Reshaping a minibinder against a Pseudonocardia PH domain

A tryptophan on a β-strand is the landmark of the site we are looking at, and around it lies a surface rich in lysine and arginine. It belongs to a PH domain-containing protein from Pseudonocardia, and our sequence may be just one domain of that protein.

Here is the target: MAWWRRSGPDLSEFTREGLLHQETVGGTITYRHYRAPGRSSSWAKELRRWTVILTQRRFTVLGPHGPVVDVPWTDRRFATLDIGLDGEKLLIVVDVSAFSADASGRVEVRARCADSAALLGMVRSLQRHVS

And here is the starting minibinder, 64 residues long: NYTKDEAEDIKDRIEDALKQDPDNQNVSVSVIEDDGDYSVRVAAGPSNESQRPRLDALLDALEQ

The predicted pose of the binder on its target:
């Protein structure tokens, strides 16, 4: 079971929050030294489709089982995310233990957005409101 | 988030590419199903650590 397997907000909630960006793209998730109840992996990579969503309240990346990233701009754990670029992909590096009491490891989410650099700029601008 | 047919095609393509290098024999490829959504997982244990950069490059090339 993945550490983020839970219900997340739906589309109407994102719209109510002030939707700024929504994009469905291909990408991957890489698990490094991952440990969770019922699953551990030294290394694994999954090919996924992501929906990347920015609202006035949060940064969200949705997968098929719910959000893999779902962090309000005001959440103190936002600072534990390392968000940048890997070539033309948006890269989000997650310390799993910052978001889960019973899982650990490093997870790398990559999304091939149409303009990942522009999207990263939006994320950093929105994050600046909090810091 | 793939259909079953899409995921099986991706898995077949990954498996075909892995055959090119016998060092990949302990690399597993599987289709993962959950509630009608499908994805493809490639897993390598500690014994495959030296192959991970090549696996990353392979999967990046096939992602398109």

All the structures and binding effects we discuss are computed, not measured.

In the starting model, the binder's second strand pairs with the backbone of target Trp43, Lys45 and Leu47. Its second helix lies against those side chains and offers acidic groups to target Arg32, Lys45, Lys89 and Arg112, while its N-terminus meets target Arg49. Each variant is made from the best design so far, the parent, and compared with it.

We begin at the binder's C-terminus, with glutamine 64 to methionine. Predicted affinity is about the same. Glutamine only grazes target Arg112, whereas methionine rests on target Leu47 and hydrogen-bonds to Arg112 through its backbone. Binder Asp60 loses its salt bridge to that arginine, so the changes may cancel. We keep glutamine.

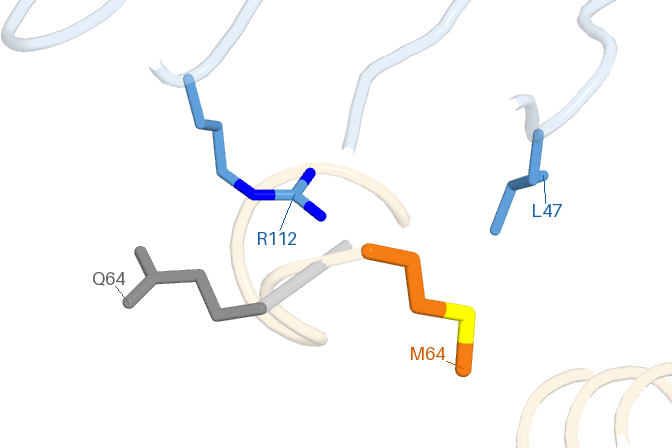
Glutamine 64 to methionine near target Leu47 and Arg112, with the old binder laid onto the new pose, the old side chain gray, the new one orange and target residues blue. These views use one predicted model apiece and draw its polar contacts as dashes; the text follows the consensus of the predictions, so the two can differ.

In a binder loop, aspartate 35 to asparagine leaves predicted binding essentially unchanged. Neither residue has a lasting contact with the target, which probably explains why removing the charge matters so little. The parent stays.

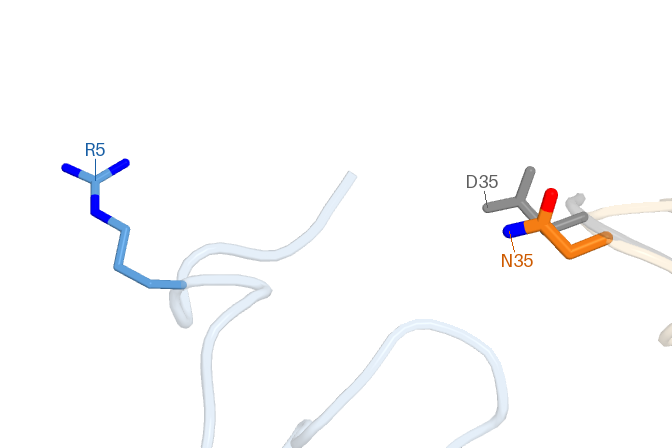
Aspartate 35 to asparagine, with target Arg5.

On the binder's pairing strand, alanine 43 to serine performs on a par with the parent in silico. Both side chains merely brush target Trp43 and Ala44, and the added hydroxyl finds no steady partner. Serine is not retained.

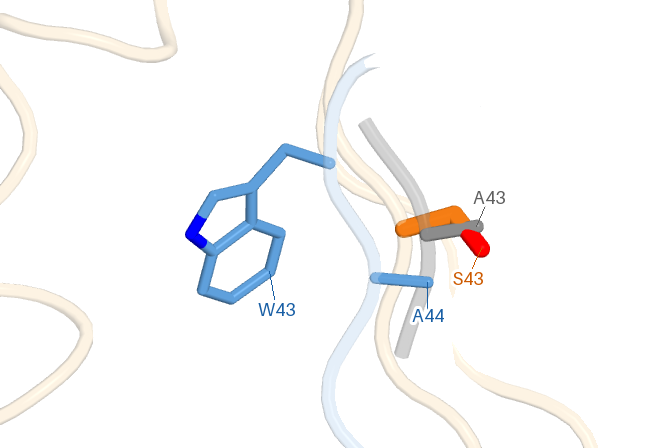
Alanine 43 to serine, with target Trp43 and Ala44.

Just beyond that strand, proline 46 to valine brings no clear predicted gain or loss. Proline leans on target Ser42, and valine gives up that contact, which suggests it contributes little. Proline remains.

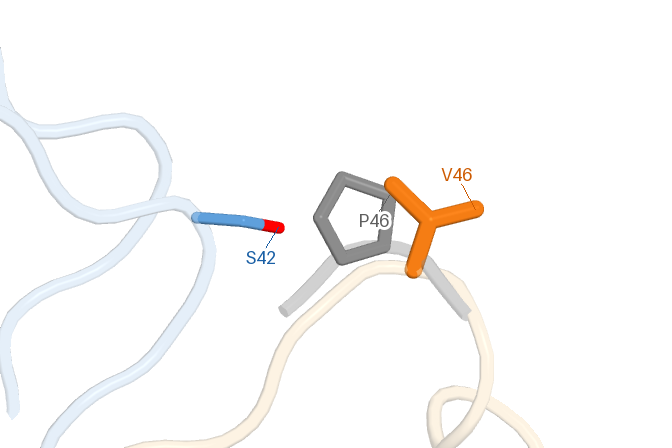
Proline 46 to valine, with target Ser42.

Back on the strand, we take valine 40 to threonine, and predicted affinity holds steady. This position hydrogen-bonds to target Leu47 backbone to backbone. Threonine, β-branched like valine and comfortable in a strand, preserves that bond, but gives us no reason to switch.

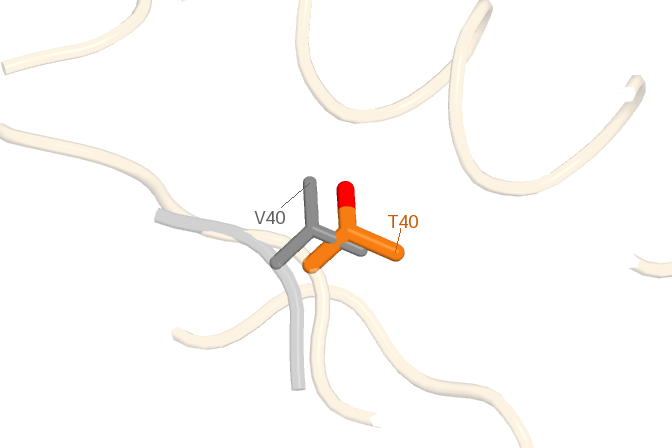
Valine 40 to threonine, with no target residue near enough to draw.

Proline 46 to asparagine also matches the parent in silico. A hydrogen bond to target Ser42 replaces the proline's packing. Packing, hydrogen bonding and no contact have now all fared alike at this loop position, and we leave it alone.

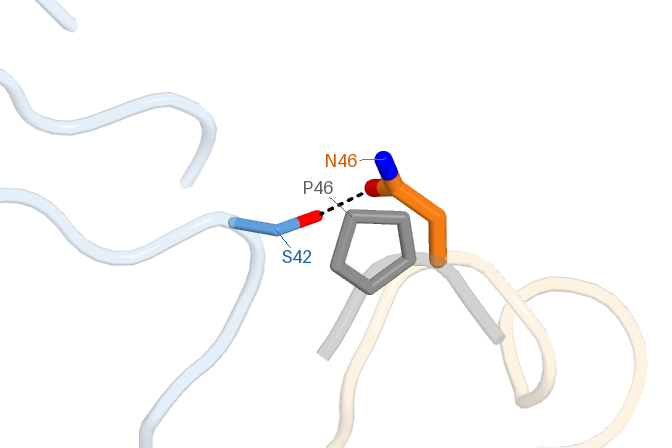
Proline 46 to asparagine, with target Ser42.

Now consider the binder's alanine 44 to phenylalanine. Predicted binding is weaker. Alanine both pairs with the backbone of target Trp43 and nestles against that residue. The variant cannot be placed reliably on the target, so we can only infer that a bulky ring crowds the tryptophan. We discard it.

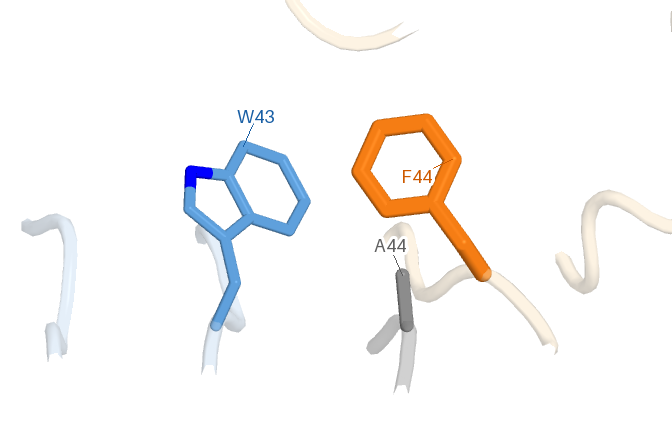
Alanine 44 to phenylalanine, with target Trp43.

On the second helix, aspartate 60 to glutamate makes little difference to predicted affinity. Aspartate forms salt bridges with target Lys89 and Arg112. The longer glutamate keeps the Lys89 bridge and lies against that lysine, but lets go of Arg112. Either acid seems acceptable in this basic patch, and aspartate stays.

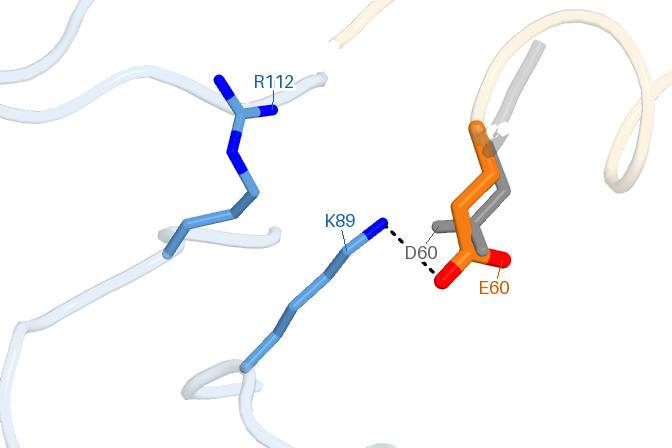
Aspartate 60 to glutamate, with target Lys89 and Arg112.

The next variant takes alanine 44 to arginine, and it underperforms the parent in silico. Where alanine sits against target Trp43, we again have no trustworthy pose to inspect. An aromatic and a charged replacement both fare worse, so size is the likely common problem. Alanine is retained.

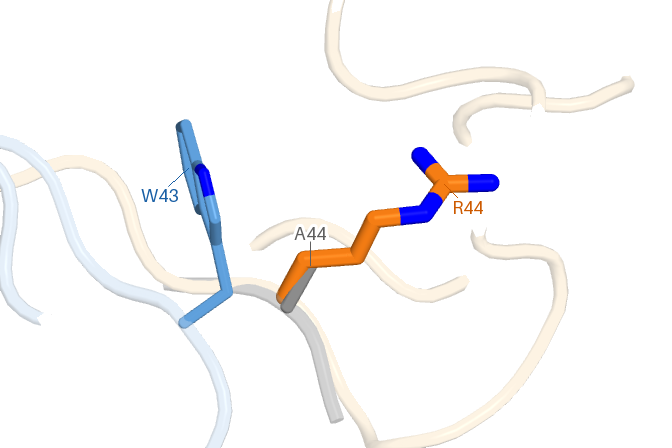
Alanine 44 to arginine, with target Trp43.

With leucine 55 to glycine, predicted affinity falls. Leucine reaches from the second helix to target Trp43, and the variant has no dependable modelled placement. Glycine removes the hydrophobic side chain and also tends to destabilize helices, so either effect could be responsible. We keep leucine.

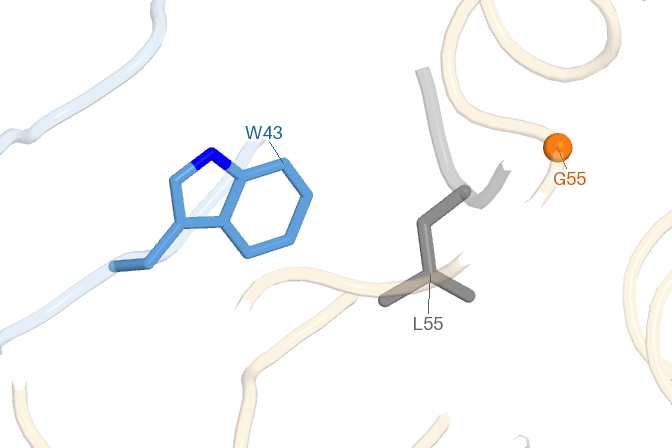
Leucine 55 to glycine, with target Trp43.

At the N-terminus, asparagine 1 to tryptophan comes out level with the parent in silico. Asparagine hydrogen-bonds with target Arg49 and touches target Pro64, while tryptophan only skims Arg49. Those terminal contacts look dispensable, although a new hydrogen bond from binder Ser39 to the backbone of target Leu47 may compensate. The parent is unchanged.

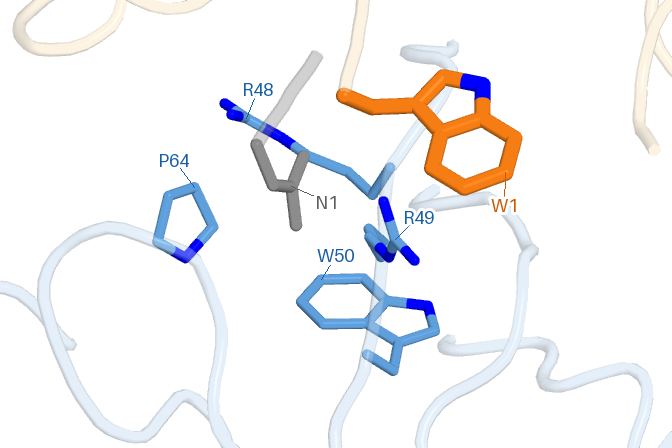
Asparagine 1 to tryptophan, with target Arg48, Arg49, Trp50 and Pro64.

On the second helix, arginine 52 to asparagine leaves predicted binding about where it is. Arginine hydrogen-bonds to target Ser42 and lies against target Trp43, and asparagine keeps only the tryptophan contact. Shedding the charge and the hydrogen bond together has little apparent effect, and the mutation is set aside.

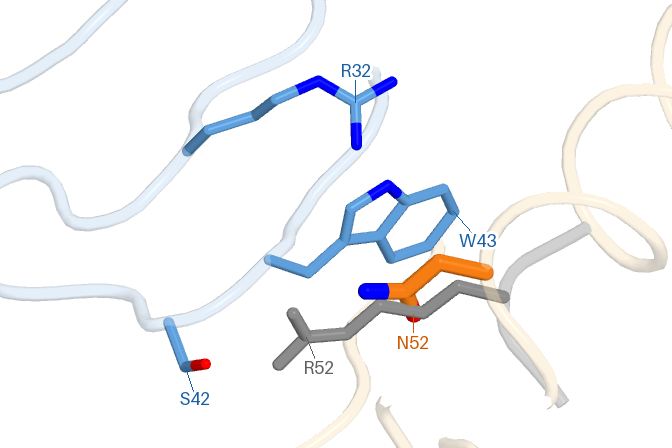
Arginine 52 to asparagine, with target Arg32, Ser42 and Trp43.

Near the C-terminus, glutamate 63 to alanine gives a large predicted gain. Glutamate looks well employed, with salt bridges to target Lys89 and Arg112 and a hydrogen bond to the backbone of target Gly27. Alanine surrenders these and settles against target Gly27 and Leu47. Meanwhile, binder Asp60 gains a hydrogen bond to target Thr28 and a salt bridge with target Lys45.

A plausible reading is that a small nonpolar side chain fits this spot better and lets the end of the helix seat itself. A charged group pays a price for leaving water, and salt bridges do not always repay it. This variant becomes the parent.

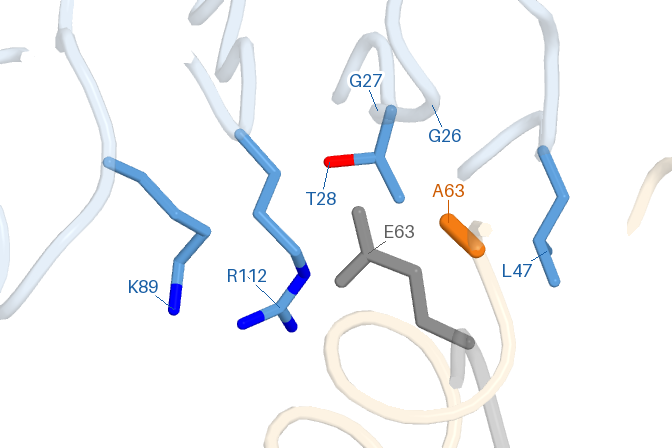
Glutamate 63 to alanine, with target Gly26, Gly27, Thr28, Leu47, Lys89 and Arg112.

On that background we take alanine 43 to glutamate, and predicted affinity rises. Alanine hardly reaches the target, but glutamate rests against target Ala44. Binder Arg52 and Leu55 also pick up contact with target Trp43, though binder Val42 loses it. Since serine makes no difference on the earlier parent, the benefit may come from greater reach, or from negative charge beside a basic surface. We carry Glu43 forward with Ala63.

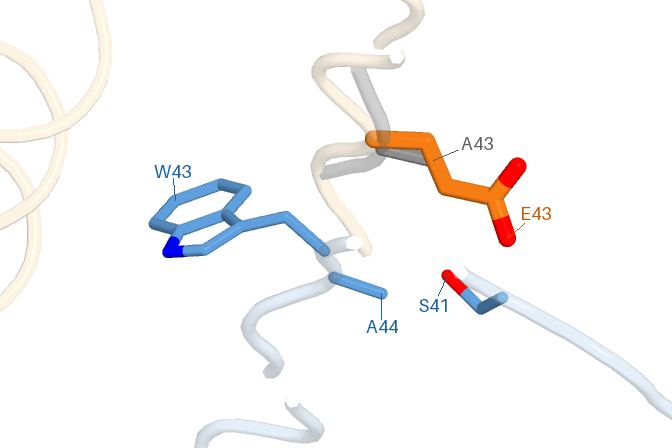
Alanine 43 to glutamate, with target Ser41, Trp43 and Ala44.

Returning to the helix, we change aspartate 60 to lysine. Predicted binding is far weaker. In this parent, aspartate hydrogen-bonds to target Thr28 and bridges target Lys45 and Arg110, despite lying close to target Asp86. Lysine pairs with Asp86, but forfeits those interactions and puts a positive charge beside Arg110. Binder Asp56 also loses its bridge to target Arg32. Given that glutamate is tolerated earlier, this patch appears to want an acid, and we keep aspartate.

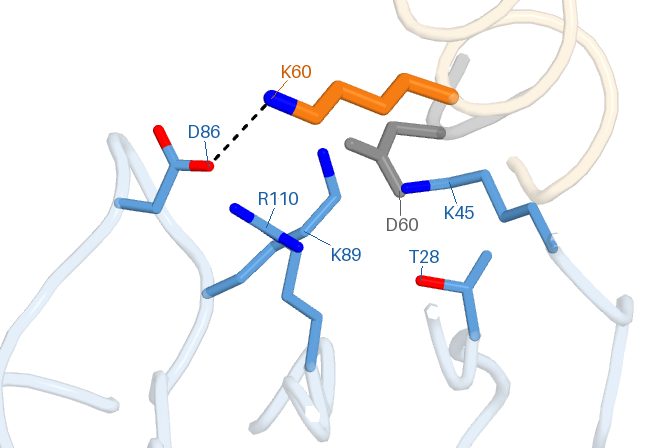
Aspartate 60 to lysine, with target Thr28, Lys45, Asp86, Lys89 and Arg110.

On the pairing strand, arginine 41 to tyrosine is roughly neutral in silico. Arginine forms a salt bridge with target Glu46 but sits near the like charge of target Arg39. Tyrosine hydrogen-bonds to Arg39 and lies across target Ala44 and Glu46, while binder Arg52 loses its hold on target Ser42 and Trp43. It looks like an even trade, and Arg41 stays.

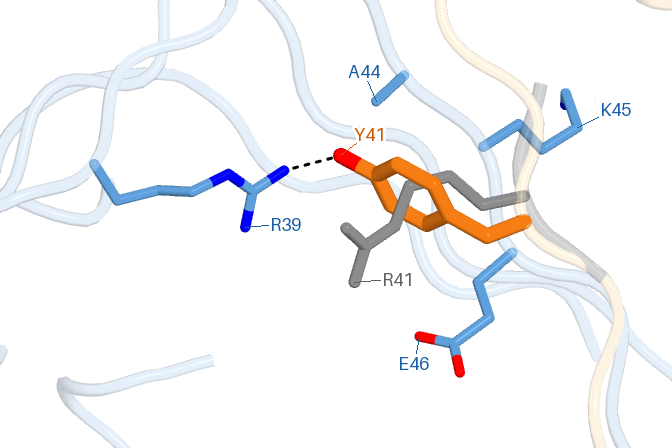
Arginine 41 to tyrosine, with target Arg39, Ala44, Lys45 and Glu46.

Now take arginine 52 to tyrosine. This variant outperforms the parent in silico. Tyrosine drops the hydrogen bond to target Ser42 and stays against target Trp43. Binder Val42 regains its contact with that tryptophan, and binder Ile14 meets target Leu47. Asparagine also removes the charge here, on an earlier parent, without benefit, so the aromatic ring is the likelier explanation. We keep tyrosine.

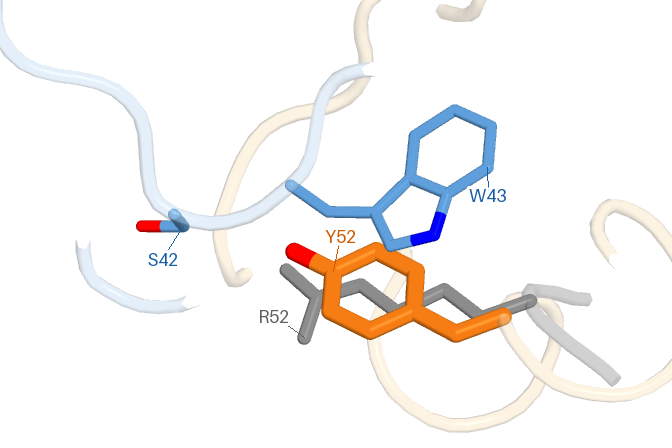
Arginine 52 to tyrosine, with target Ser42 and Trp43.

The best design therefore combines glutamate 63 to alanine, alanine 43 to glutamate and arginine 52 to tyrosine. Its predicted binding is far stronger than that of the starting design, and its interface is modelled with confidence.

Here is its sequence: NYTKDEAEDIKDRIEDALKQDPDNQNVSVSVIEDDGDYSVRVEAGPSNESQYPRLDALLDALAQ

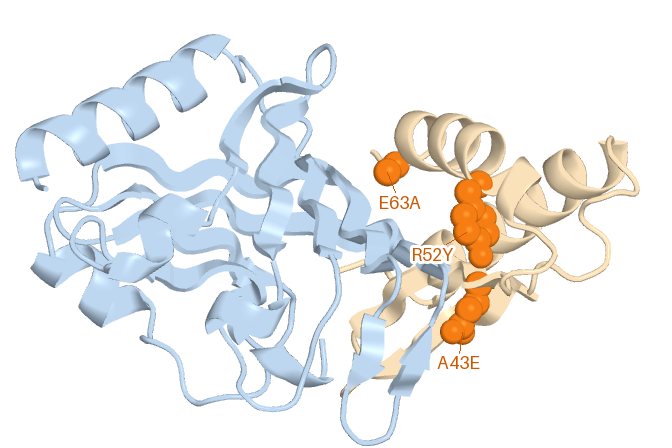
The final complex, with the target pale blue, the binder pale orange and the side chains that differ from the start as orange spheres.

So what does this target want? The predictions favor a binder strand whose positions 40, 42 and 44 pair with the backbone of target Leu47, Lys45 and Trp43. They favor surrounding that tryptophan with a small alanine at binder position 44, an aromatic ring at 52, and hydrophobic Val42, Leu55 and Leu59. At binder position 43 they prefer glutamate, which in the final model also hydrogen-bonds to target Ser41.

Along the helix, the favored design has acids at 56 and 60, facing target Arg32, Lys45 and Arg110, followed by a small nonpolar residue at 63 against target Gly27 and Leu47. The binder's termini and loop positions 35 and 46 seem indifferent to the mutations tried. What the predictions advise against is bulk at 44, glycine at 55, a positive charge at 60, and keeping glutamate at 63 simply because it makes salt bridges.